Researcher: The target is a TetR-family transcriptional regulator from Actinomycetes, perhaps only one domain of it. The binder is a nanobody of 120 residues, numbered straight along the chain.
Target sequence: MTPGRRGLQPRKQPRQARAELTKQRILTAAAHVFAEYGYAAGTTNRIAERARISIGSLYQYYPNKDAILAELLIRHLAREGA
Starting nanobody: QVQLQESGGGLVQPGGSLRLSCAASGSAIRFPATGWYRQDPGKGRELVALIYEDGTTYYAGSVKGRFTISRDNAKNTVYLEMSSLKPEDTAVYYCNALRFLRGGGFRTFWGQGTQVTVSS
How does the starting design sit?

Modeller: It lies across a helical surface of the target, much of it greasy. In CDR3, binder L98 packs against the target's L69 and L73, F100 against F34, A35 and L69, and F106 against L72 and H76, while T108 hydrogen-bonds to H76. In CDR2, Y52 and T56 both hydrogen-bond to the target's D66, Y52 through the backbone there. P32 in CDR1 rests on Y39, and framework residues Y37, R45 and W110 reach L77. All of this is modelled, and so is every outcome below: we are discussing predicted shifts in binding, and nobody has measured any.

Researcher: Start with F100 in CDR3, among the target's F34, A35 and L69. What does F100L do?

Modeller: It is expected to reduce affinity, so the starting design remains the incumbent. The phenylalanine lays a flat ring on those three residues. The mutant has no reliably predicted placement, so its new contacts can't be read. Leucine is still greasy but lacks the ring, which may be what this spot misses.

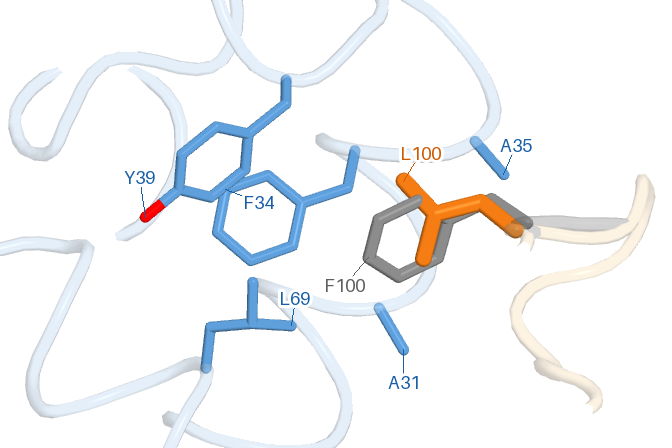
F100L in close-up, with the old side chain in gray, the new one in orange and target residues including F34, A35 and L69 in blue. Here and below, any dashes link polar atoms that lie close in one sampled model; only those that persist from model to model count as bonds in the text.

Researcher: Now three CDR3 mutations together: G103L + G104S + F106V. The glycines lie near the target's H32, with G104 also near A31 and A35, and F106 packs on L72 and H76.

Modeller: Affinity is expected to fall with this mutant too, and the incumbent stays. Its pose is again uncertain. Valine is much smaller than phenylalanine and might fill the space by L72 and H76 poorly, but with three mutations at once the loss can't be pinned on any one of them.

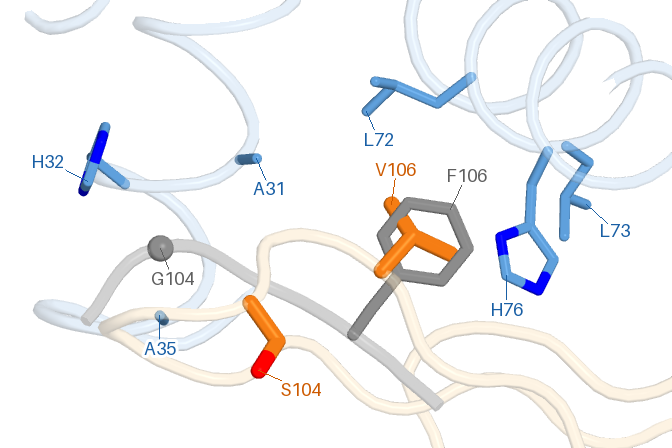
F106V and G104S in close-up, with target residues including H32, A35, L72 and H76.

Researcher: L98 sits between the target's L69 and L73. What about L98D?

Modeller: A large reduction in affinity is expected, and the incumbent is kept. The leucine gives greasy contact with both target leucines. The model can't settle on a placement for the aspartate mutant. A likely reason is that a negative charge is costly to bury against leucines.

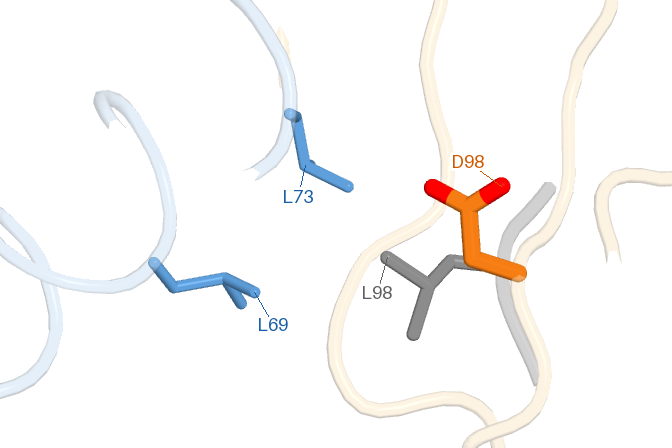
L98D in close-up, beside the target's L69 and L73.

Researcher: Back to position 100, this time keeping the ring: F100Y.

Modeller: This one is also expected to reduce affinity, and the incumbent holds. The original ring packs on F34, A35 and L69 of the target; the tyrosine version has no dependable pose to compare. Tyrosine differs only by a hydroxyl, so the added polarity may be unwelcome in such greasy company.

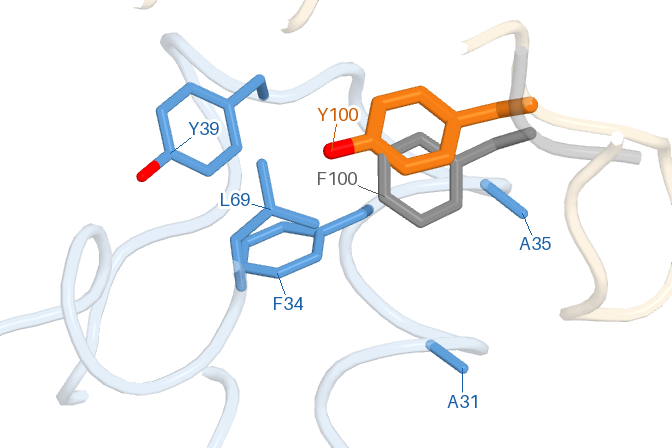
F100Y in close-up, with target residues including F34, A35 and L69.

Researcher: G104 only grazes the target's A31, H32 and A35. Suppose it becomes a long, charged side chain, G104K?

Modeller: Affinity is expected to stay about the same, so the mutation isn't carried forward. The lysine finds no lasting contact on the target, and the backbone hydrogen bond between binder R45 and the target's A82 disappears from the model. Glycine was contributing little here, which would fit the flat result.

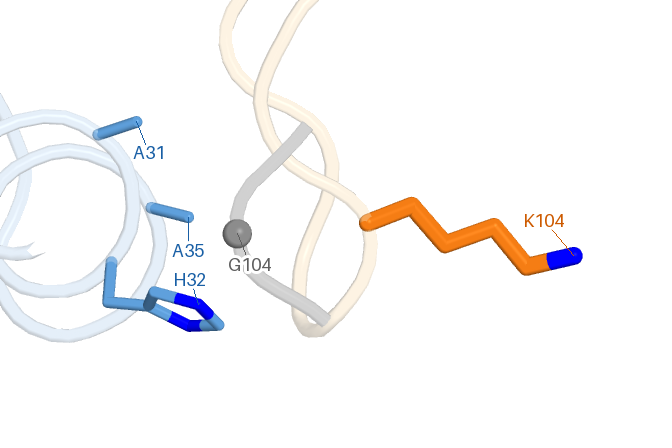
G104K in close-up, near the target's A31, H32 and A35.

Researcher: In CDR1, A33 just reaches the target's L69 and L73. What does A33L change?

Modeller: It is expected to enhance affinity by a wide margin, and the A33L mutant becomes the incumbent. Where alanine made only slight contact, L33 packs fully against both target leucines. That comes despite losing R45's contacts with A82 and L50's contact with L73. The probable gain is the extra greasy surface buried between leucines.

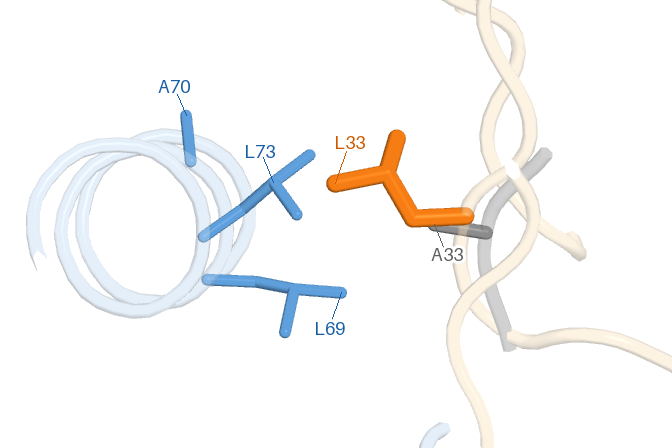
A33L in close-up, against the target's L69, A70 and L73.

Researcher: With L33 in place, try R107E, a charge reversal in CDR3 at a residue with no steady contact.

Modeller: The mutant is expected to reduce affinity, and the A33L design stays the incumbent. Neither the arginine nor the glutamate touches the target steadily, so the contacts don't explain the drop.

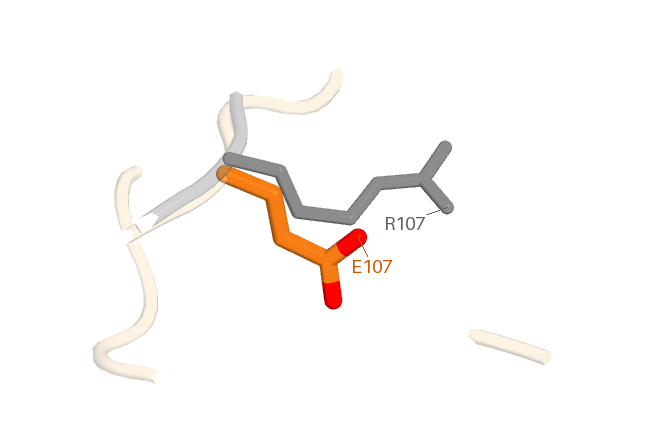
R107E in close-up, with no target residue near enough to be drawn.

Researcher: Y52 in CDR2 packs on the target's D66 and L69 and hydrogen-bonds to the backbone of D66. And Y52L?

Modeller: Affinity is expected to drop sharply, leaving the incumbent unchanged. Leucine can't make the tyrosine's side-chain hydrogen bond and has no aromatic ring. Either loss could matter, and the mutant's own pose is too uncertain to tell them apart.

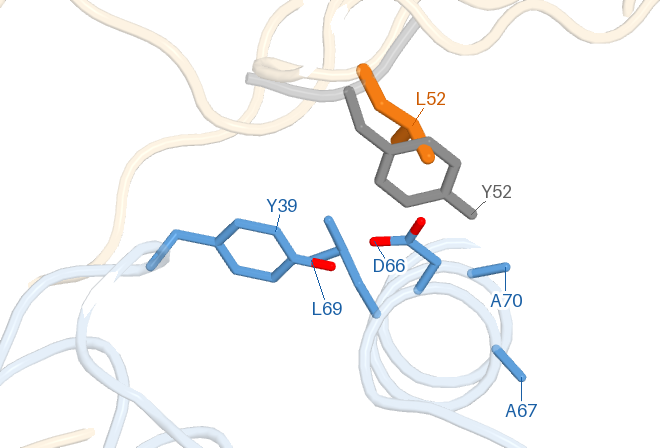
Y52L in close-up, with target residues including Y39, D66 and L69.

Researcher: Position 106 again, alone this time: F106L, facing the target's L72 and H76.

Modeller: This is expected to enhance affinity, and F106L joins A33L in the new incumbent. L106 still packs on L72 and H76, while F100 now also reaches A31 and L72. Two hydrogen bonds go missing, T108 to H76 and W110 to E80. Perhaps the smaller, still greasy leucine lets the loop settle more closely.

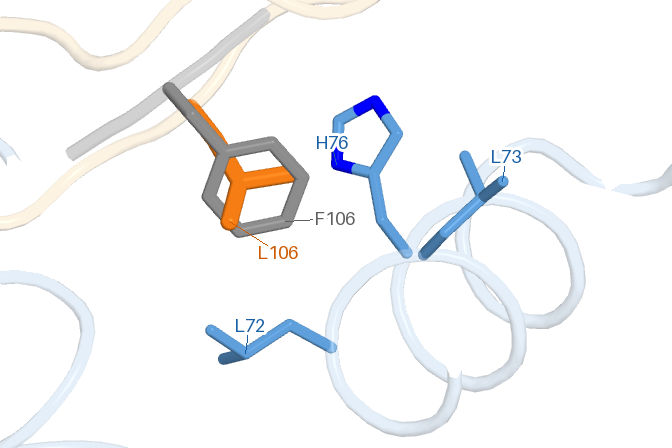
F106L in close-up, with the target's L72, L73 and H76.

Researcher: L98 once more, now with a polar but uncharged side chain: L98N.

Modeller: A severe loss of affinity is expected, and the incumbent remains. Asparagine keeps only a faint touch on the target's L73 and loses L69. T108 regains its hydrogen bond to H76, but E53 lets go of Y39. Asparagine's polar group is probably a poor partner for two leucines, even without a charge.

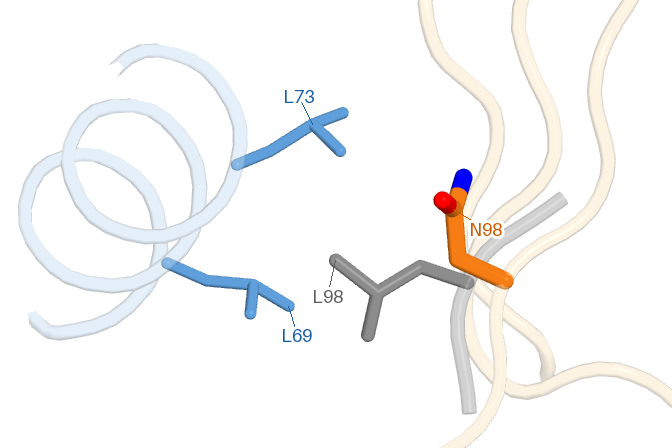
L98N in close-up, beside the target's L69 and L73.

Researcher: Then a CDR3 set: L98F + F100I + G104Q. It puts a ring at 98 and removes the one at 100.

Modeller: The set is expected to reduce affinity greatly, so none of it is kept. In the incumbent, L98 covers L69 and L73 while F100 spans A31, F34, A35, L69 and L72. The mutant has no trustworthy pose. Changing the size and shape of two buried side chains together may upset the packing, though the three effects can't be separated.

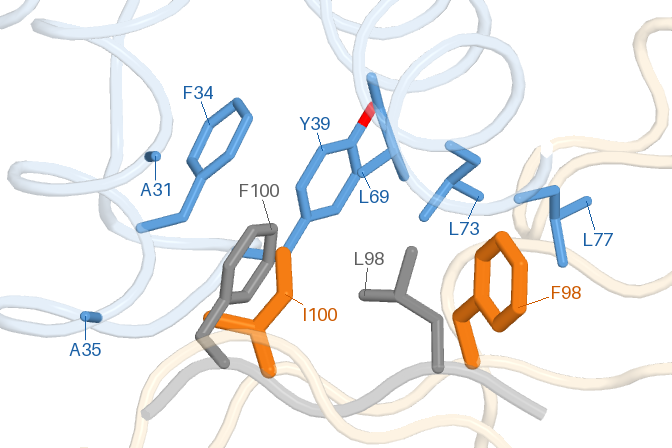
F100I and L98F in close-up, with target residues including F34, A35, L69 and L73.

Researcher: Another set: E53Y + T56N in CDR2, with F100W in CDR3. E53 packs on the target's Y39, and T56 is close to D66.

Modeller: Affinity is expected to fall steeply, and the incumbent stands. Yet the contacts look healthy: Y53 packs on Y39 and A40, N56 hydrogen-bonds to D66, and W100 touches the same five residues as F100 did. Only Y52's contact with Y39 is lost. Tryptophan's bulk might strain the site, but the contacts don't show it, and no single mutation can be blamed.

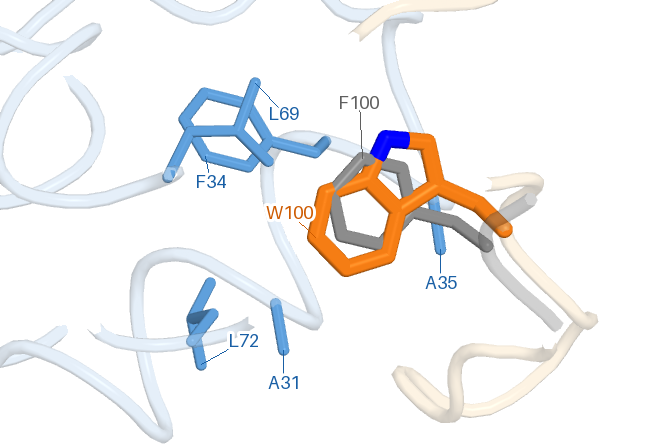
F100W in close-up, with target residues including F34, A35, L69 and L72.

Researcher: P32 in CDR1 leans on the target's Y39. What of P32Q?

Modeller: It is expected to reduce affinity heavily, and the incumbent is retained. Q32 still packs on Y39, so the listed contact doesn't account for the result. Glutamine is more polar and more flexible than proline, which may make that contact less favorable.

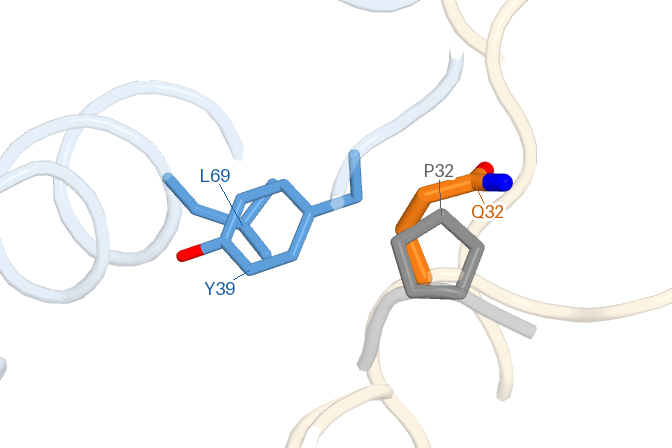
P32Q in close-up, with the target's Y39 and L69.

Researcher: G103's backbone hydrogen-bonds to the target's H32. Test G103L by itself.

Modeller: Little change in affinity is expected, so the incumbent keeps its glycine. The hydrogen bond to H32 survives, as it can when the backbone makes it, whatever the side chain. Y52 loses Y39 and F100 loses L72, with no evident net cost.

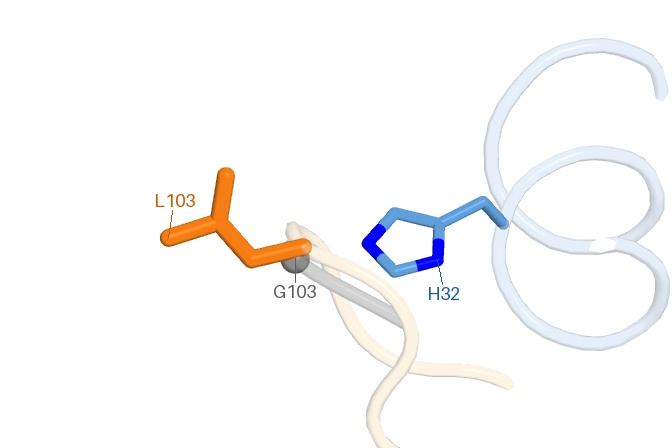
G103L in close-up, near the target's H32.

Researcher: Three CDR2 mutations next: Y52F + T56N + Y58D. Y58 has no steady contact with the target.

Modeller: Together they are expected to enhance affinity, and all three join A33L and F106L in the incumbent. F52 keeps its packing on D66 and L69 but gives up Y39 and the hydrogen bond to D66's backbone. N56 gains a hydrogen bond to D66, and D58 touches nothing steadily. The new bond may offset the lost one, but the trio doesn't show which mutation helps.

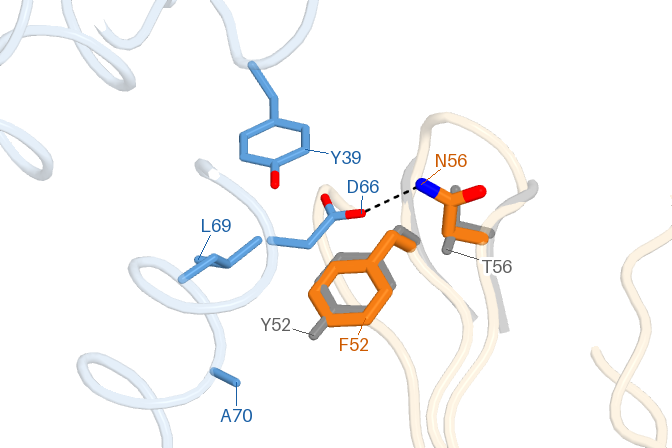
Y52F and T56N in close-up, with target residues including Y39, D66 and L69.

Researcher: L33 packs on the target's L69 and L73. Does L33M, another greasy side chain, change things?

Modeller: It is expected to reduce affinity, so L33 stays. Methionine packs on both leucines and adds A70, so a contact count would mislead here. One possible reason is that its more flexible chain pays more to be held still.

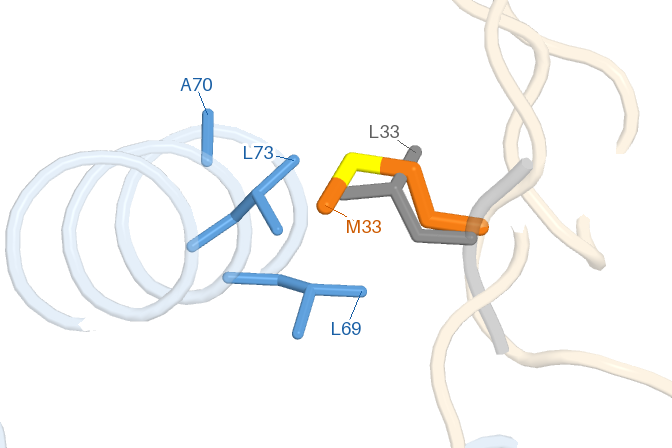
L33M in close-up, against the target's L69, A70 and L73.

Researcher: Next door is T34, which has no steady contact. T34E?

Modeller: Affinity is expected to be about the same, and the incumbent keeps threonine. Neither side chain steadily meets the target, which fits a neutral result.

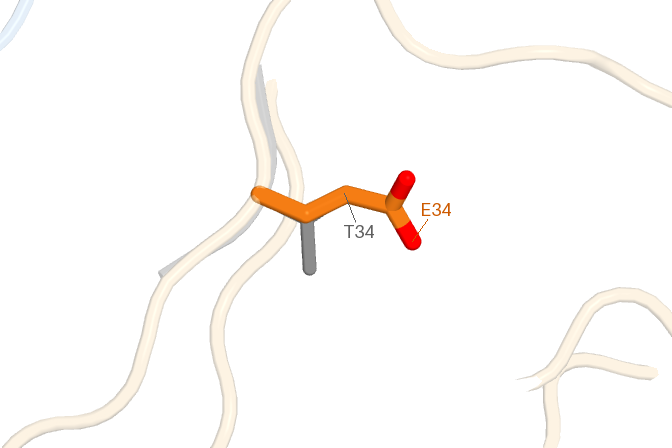
T34E in close-up, with no target residue near enough to be drawn.

Researcher: Finally, L98D again, now on the improved background.

Modeller: Once more it is expected to reduce affinity drastically, and the incumbent is unchanged. This time the aspartate is placed: it still packs on the target's L73 but loses L69. A charge set against greasy leucines remains the likeliest problem.

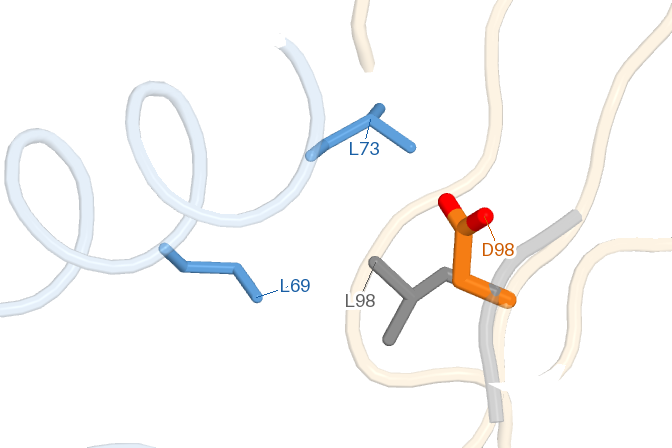
L98D in the later background, beside the target's L69 and L73.

Researcher: So which design finishes best?

Modeller: The one carrying A33L, F106L, Y52F, T56N and Y58D, with a predicted affinity far better than the start's.
Final nanobody: QVQLQESGGGLVQPGGSLRLSCAASGSAIRFPLTGWYRQDPGKGRELVALIFEDGNTDYAGSVKGRFTISRDNAKNTVYLEMSSLKPEDTAVYYCNALRFLRGGGLRTFWGQGTQVTVSS

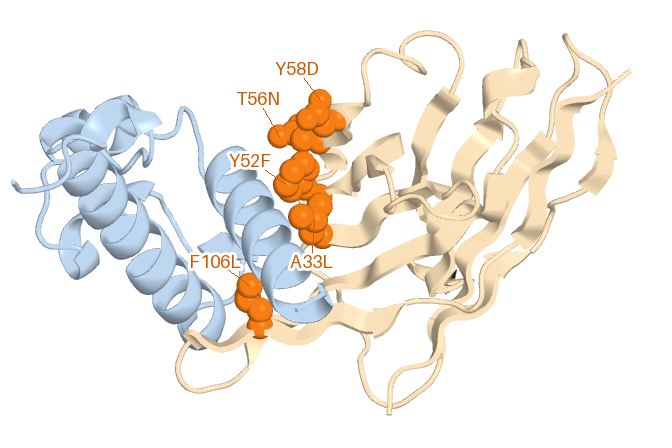
The whole final complex, target in pale blue and binder in pale orange, with the changed side chains as orange spheres.

Researcher: What does this target want from a binder?

Modeller: The predictions favor a greasy core on the target's L69 and L73, with leucine at both 33 and 98. Alanine and methionine do less well at 33. At 98, aspartate and asparagine are both very costly, and phenylalanine appeared only in a failed set. Position 100 favors phenylalanine beside F34, A35 and L69: leucine and tyrosine each lose ground, while isoleucine and tryptophan failed only in company. Position 106 favors leucine over phenylalanine against L72 and H76.

Around the edge, proline suits 32, next to Y39, far better than glutamine. At 52 leucine is poor, while phenylalanine belongs to a successful trio, so an aromatic ring seems the safer choice. Asparagine at 56 can hydrogen-bond to D66, but it appeared in one winning set and one losing set, so its own worth is unsettled. Positions 34, 103 and 104 tolerated the single changes tried and offer little to gain from them. Arginine is best left at 107, though the contacts don't say why. Above all, avoid putting polar or charged groups against the leucines, and don't judge a mutant by its contacts alone.